# Mutating a minibinder against a bacterial MBL fold metallo-hydrolase

The starting design is a 64-residue minibinder that lays its first strand along a strand of the target, a bacterial MBL fold metallo-hydrolase.

Target sequence: MIITWQGHSCFKIVNQGGHLTIITDPFDKKIGLKPPRGNADIVTVSHDHFDHDNIKTIGGDPFVVNSPGEYEIKGVRITGCSSFHDSKQGQERGLNNIYLIAMDKIRICHLGDLGQDKLTDKQLEKIGQVDILMIPVGDKYTIGARLAAKIAKQLEPNLIIPMHYKLPGLKVDLVDLKEFLKEMGLNGISAIDKLVVKKKDLVGKEMEVVVMKP

Starting design: MITIAKATINGRPALMVKDSKTKSQRIFYFDDDGNLDPDLIKLVSRDEDGKWTVRKITLEEALQ

In silico complex, binder last:
């Protein structure tokens, strides 16, 4: 499996065979970042905002997954779990979809713009075991560093990929990644361009933070 | 070309159907007996700005 980060909450996930591409939360250039490009087989959308649901630059005529449920698309299993974009049961910012993507024997959890102080027991049961967690840490419109660390502890993933934080050129006002690294007791993690991973590579890893660059 | 994906969306059995000619995705919902719900058919398409839009369509529209 190959994972690259396009910035914000947008990841490109390519299966081991290299013939299936998933793009998460594609954004519009209006946020100040270079939008995702290329073909996709599947696009996941966590909620209806221009920073997570614009696909103008994406080809390939993908299946769009934008609702809670269970999906089987081209041999990929996707579970959409309903959640809130705030700590007030959606009253301020509405709903958010958490996606669990099962591909290459790896379970990836993408939290979208989660705003809840913690995951409920029902949400934890529906998500189940997580290998790779993609988690917002930018505060302001989502959980910030402290709540992100608490949510990650609930899920106990092998790898943690922080997302939705301050980047050069980003027009969305977000907190810097360093606040999350500090909360996790970390300093000076080198960013990687891509994550190449097989299920066996995760053995013995526990809540390891992986910083990616666009 | 027609591509089909199986789903359960918001607790309802569904089929997601793409037609490469129209570049659209239709979602057909079924009841617990496997019967199509003709009053709950959705069209997922791109607008001119590249945003996904979802609207309810009739069975007649879905068969065109």

All structures and outcomes are computed rather than measured, with changes in binding reflecting how a structure prediction model rates each variant's interface.

Binder K6, T8 and N10 form backbone hydrogen bonds with target E72, E70 and P68. Binder T3, A5, A7, I9, M16 and K18 cover a patch formed by target F63, Y71 and I73, while binder Q25 hydrogen-bonds to the backbone of target V64. In the binder's fourth and fifth strands, R46, G50, K51 and W52 meet the target loop around D53 and I55.

## 1. A7Q

Binder A7, in the first strand, rests against target Y71. The glutamine mutant ranks far lower and is dropped. The model cannot place it reliably, so its contacts are unknown, but a long polar side chain probably does not fit against the ring.

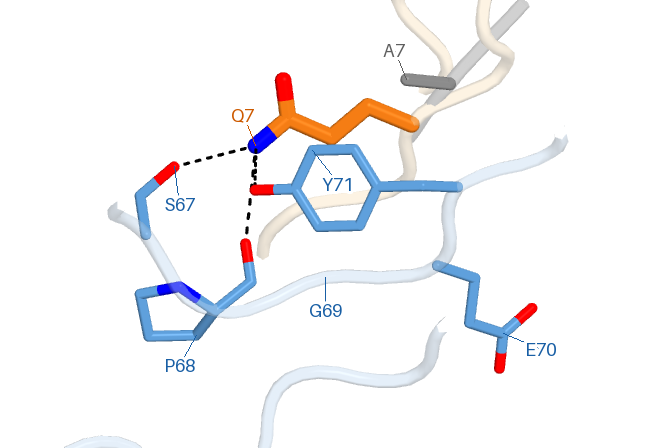
A7Q beside target E70 and Y71, with the old side chain in gray, the new one in orange and target residues in blue. Only one of the repeated predictions is pictured each time, with dashes for its possible hydrogen bonds; the discussion ignores those that don't recur across predictions.

## 2. W52V

In the fifth strand, binder W52 lies against target I55 and V64. Valine is predicted to stabilize the complex, and this mutant becomes the parent sequence. V52 keeps both contacts and adds a backbone hydrogen bond with target D53, while binder Q25 and V44 gain packing against target F63 and V64, respectively. The smaller, strand-favoring residue may let the surfaces settle closer.

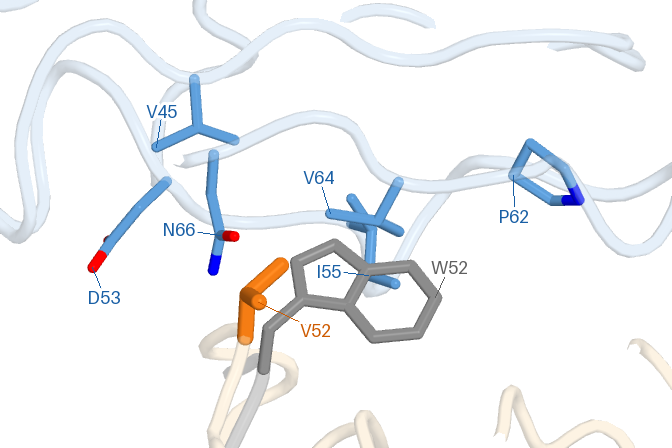
W52V with target D53, I55 and V64.

## 3. T8Q

Binder T8 pairs its backbone with target E70. Predicted affinity is lower with glutamine, so threonine stays. The pairing survives, but binder K23 and Q25 lose their packing against target D61 and F63. Threonine's branched side chain may help hold the first strand in shape.

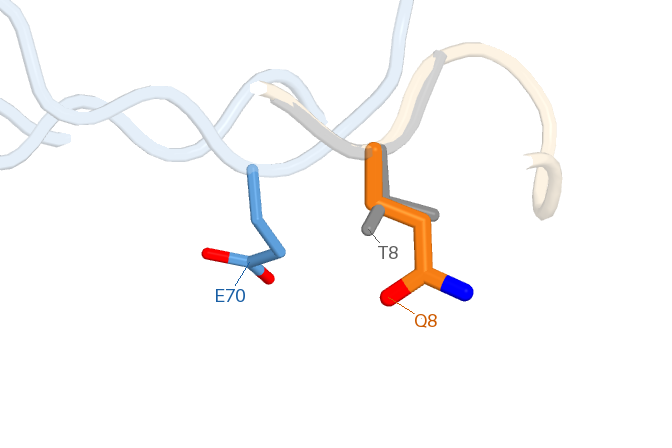
T8Q next to target E70.

## 4. K23E

Binder K23, in the third strand, touches target D61. Reversing its charge leaves the ranking about level, and the parent sequence stands. E23 still touches D61, suggesting that charge matters little here.

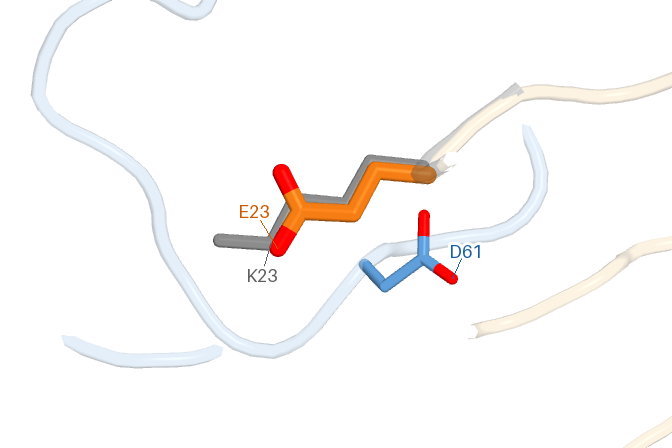
K23E next to target D61.

## 5. T3E and K18M

Binder T3, in the first strand, contacts target F63. Binder K18, in the second, lies against target D61, P62 and F63, forming a salt bridge with D61 and a hydrogen bond to its backbone. The double mutant ranks higher and becomes the parent sequence.

E3 keeps the F63 contact and adds a salt bridge to target K74. M18 retains only the packing against D61 and F63, while binder K23 now forms a salt bridge with D61. Both the new charge pair and a more hydrophobic neighbor for F63 could help, but neither mutation is tested alone.

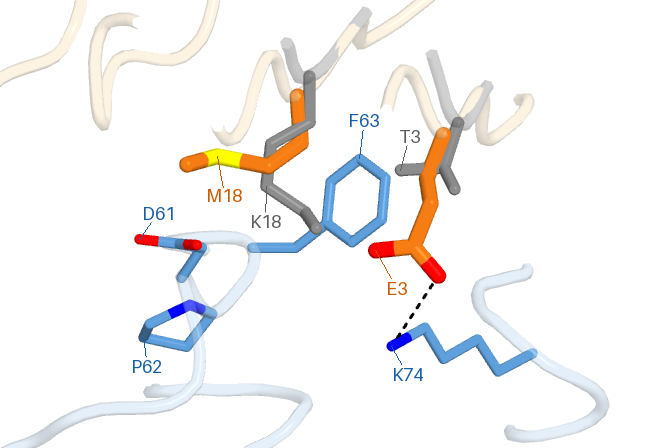
T3E and K18M with target D61, P62, F63 and K74.

## 6. A5E

The methyl group of binder A5 points from the first strand toward target F63 and I73. With glutamate, the design is predicted to bind much more weakly, and alanine is retained. E5 keeps both contacts and hydrogen-bonds to the backbone of target K74, while binder R46 loses its bond to target I58. Placing a charge in this hydrophobic patch likely costs more than the new bond returns.

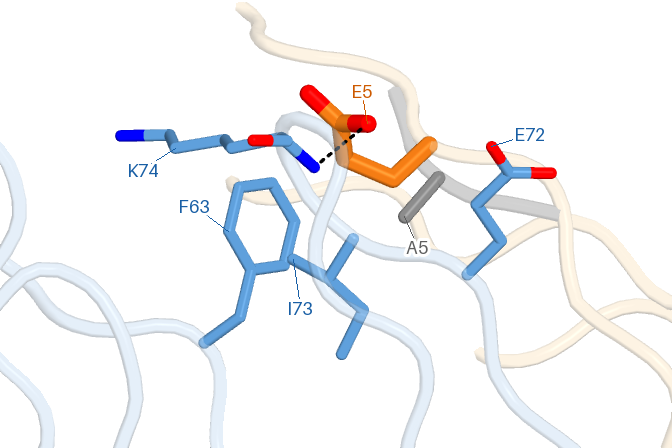
A5E among target F63, I73 and K74.

## 7. Q25A

From the third strand, binder Q25 leans on target F63 and hydrogen-bonds to the backbone of target V64. Trimming it to alanine is predicted to destabilize the complex severely, so Q25 stays. No dependable bound arrangement emerges. Alanine lacks both the amide and the reach of glutamine, which plausibly anchor this strand.

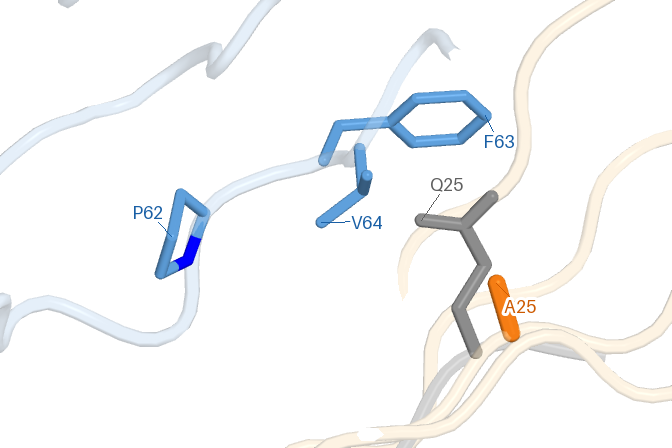
Q25A with target P62, F63 and V64.

## 8. A5L

Leucine replaces binder A5 against target F63 and I73. This mutant ranks far below the parent sequence and is discarded. L5 touches both residues, but the backbone bond between binder K6 and target E72 disappears. Together with A5E, this suggests that space is limiting, even for a hydrophobic side chain.

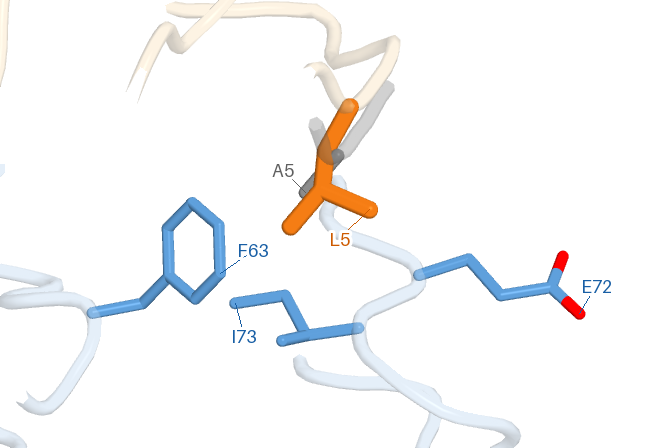
A5L among target F63, E72 and I73.

## 9. I4V

Binder I4, in the first strand, only grazes target F63. Predicted affinity is essentially unchanged with valine, which is not adopted. V4 makes equally little contact, so the lost methyl group probably contributes little.

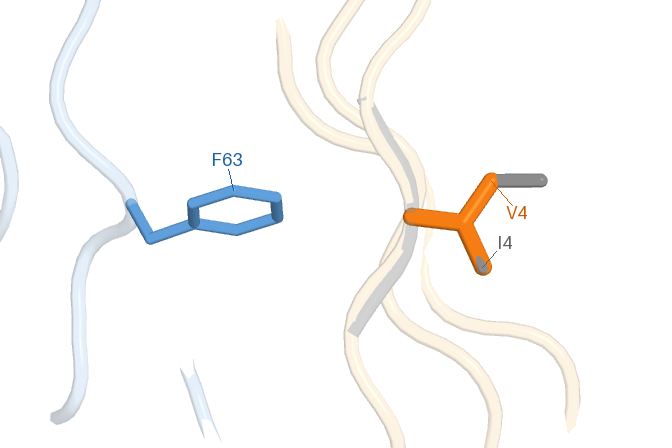
I4V near target F63.

## 10. K23Q

Binder K23 now has a salt bridge to target D61. The glutamine mutant ranks about the same, and lysine remains. Q23 hydrogen-bonds to D61 instead. As with K23E, a positive charge appears dispensable.

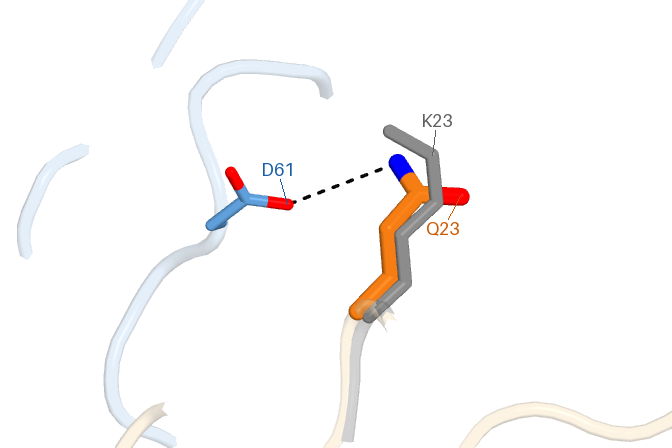
K23Q beside target D61.

## 11. G50T

Binder G50, in the fifth strand, shares a backbone hydrogen bond with target I55. Predicted affinity is far lower with threonine, so glycine is kept. T50 has no persistent target contact. Binder R46 loses its bond to the I55 backbone, binder V44 leaves target V64, and binder Q25 shifts its packing from target F63 to V64. Glycine may allow a backbone shape or close approach that threonine cannot.

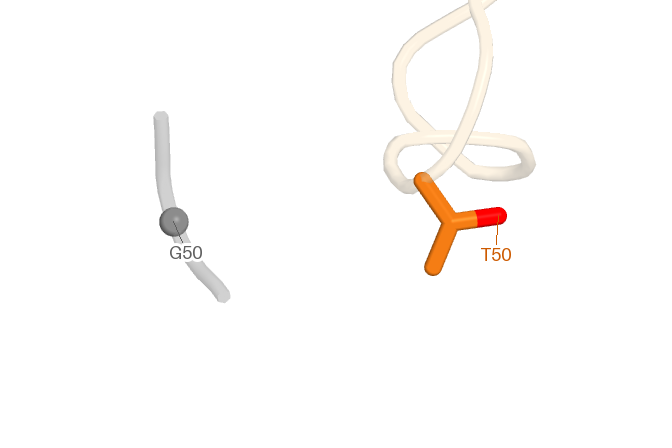
G50T with the old binder laid onto the new pose and no target residue near enough to draw.

## 12. M16L

Binder M16 reaches from the second strand to target F63, Y71 and I73. Leucine makes no clear difference to the ranking and is not carried forward. L16 loses I73 but still covers both aromatic rings, which may be sufficient.

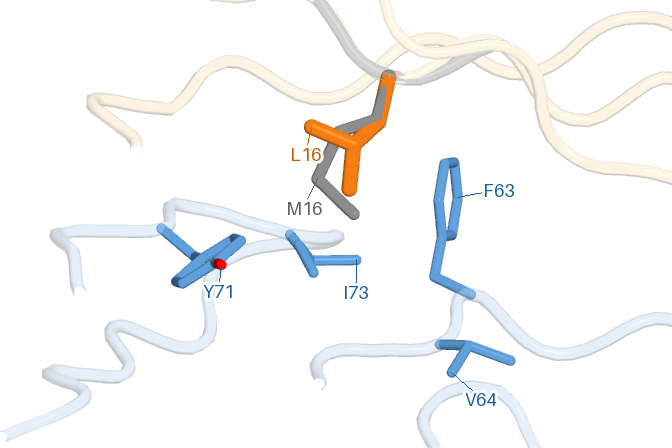
M16L with target F63, Y71 and I73.

## 13. K51R

Binder K51, in the fifth strand, lies along target D53, forms a salt bridge with it and hydrogen-bonds to the backbone of target D48. The arginine mutant is predicted to bind more tightly and becomes the parent sequence. R51 preserves these interactions and adds packing against target F50, although binder R46 loses its bond to target I58. The flat guanidinium group probably suits a site offering both an aromatic ring and a carboxylate.

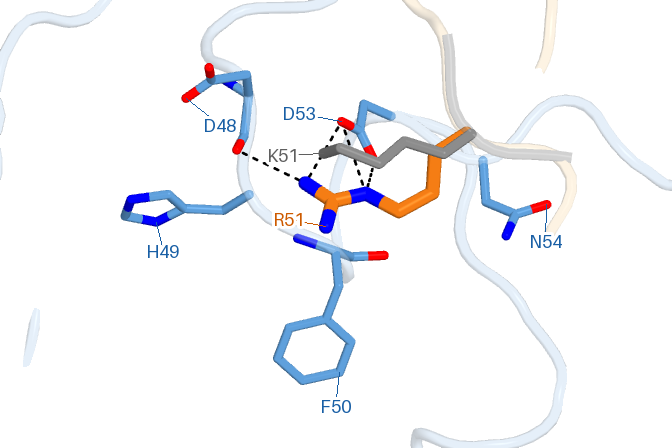
K51R with target D48, F50 and D53.

## 14. N10Y

Binder loop residue N10 makes a backbone hydrogen bond with target P68. With tyrosine, predicted affinity holds about steady, and the parent sequence is unchanged. Y10 keeps the bond and adds packing against target S67 and P68, apparently to little benefit.

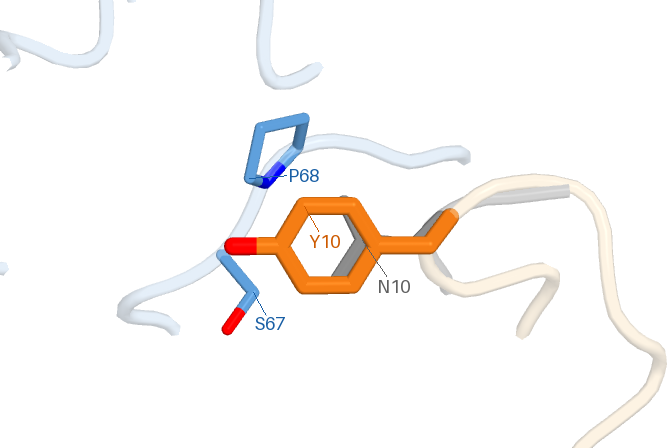
N10Y beside target S67 and P68.

## 15. K23R

In the current parent sequence, binder K23 only brushes target D61. Arginine ranks about level with lysine and is not kept. R23 forms a salt bridge with D61, but this pairing may be too exposed to solvent to matter, consistent with the glutamate and glutamine mutants.

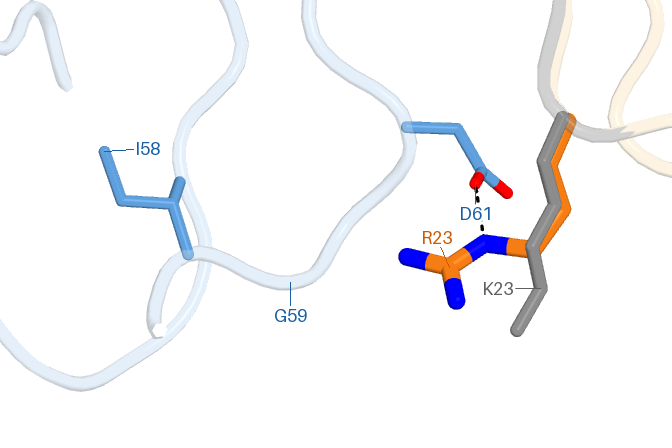
K23R near target I58, G59 and D61.

## 16. T8N and R51Y

Binder T8 pairs with the backbone of target E70, while binder R51 engages target D48, F50 and D53. Together, the mutations are predicted to destabilize the complex, and both are dropped.

N8 keeps the backbone bond. Y51 hydrogen-bonds to target D28 and K30 and contacts D28, F50, D53 and N54, but loses the D53 salt bridge and D48 bond. Binder R46 regains its bond to target I58. The cost could come from losing the charge at 51, the strand-favoring threonine at 8, or both.

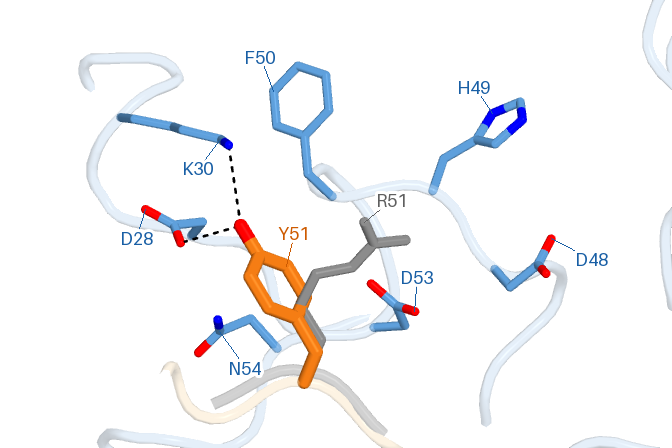
R51Y with target D28, K30, F50, D53 and N54.

## The final design

The best design carries T3E, K18M, K51R and W52V. It ranks far higher than the starting design, and its interface is predicted with confidence.

Final sequence: MIEIAKATINGRPALMVMDSKTKSQRIFYFDDDGNLDPDLIKLVSRDEDGRVTVRKITLEEALQ

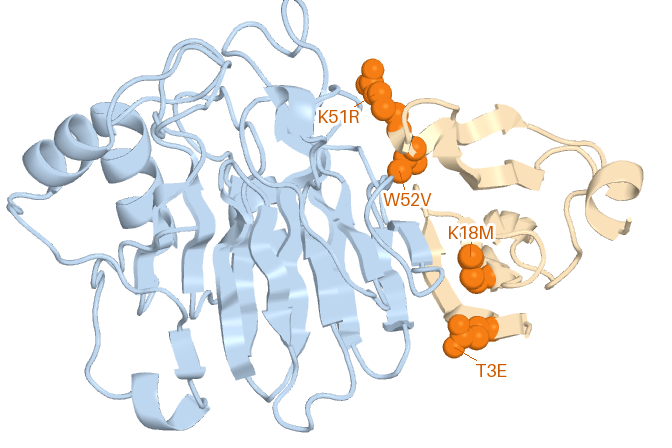
The whole final complex, with the target in pale blue, the binder in pale orange and side chains that differ from the start as orange spheres.

## What this target wants from a binder

The predictions favor backbone pairing in two places: binder K6, T8 and N10 along target E72, E70 and P68, and binder G50 and V52 along target I55 and D53. Threonine is preferred at binder position 8, glycine at 50, and compact valine over tryptophan at 52.

Over target F63, Y71 and I73, they favor alanine at binder positions 5 and 7, with methionine or leucine at 16. Binder E3 and M18 are favored as a pair, reaching target K74 and covering F63. Position 25 wants glutamine's bond to the target V64 backbone, and position 51 does best with arginine against target F50 and D53.

Binder positions 4, 10 and 23 tolerate the substitutions tried. The changes to avoid are larger side chains at 5, 7 or 50 and truncation at 25. Extra contacts alone do not reliably raise predicted affinity.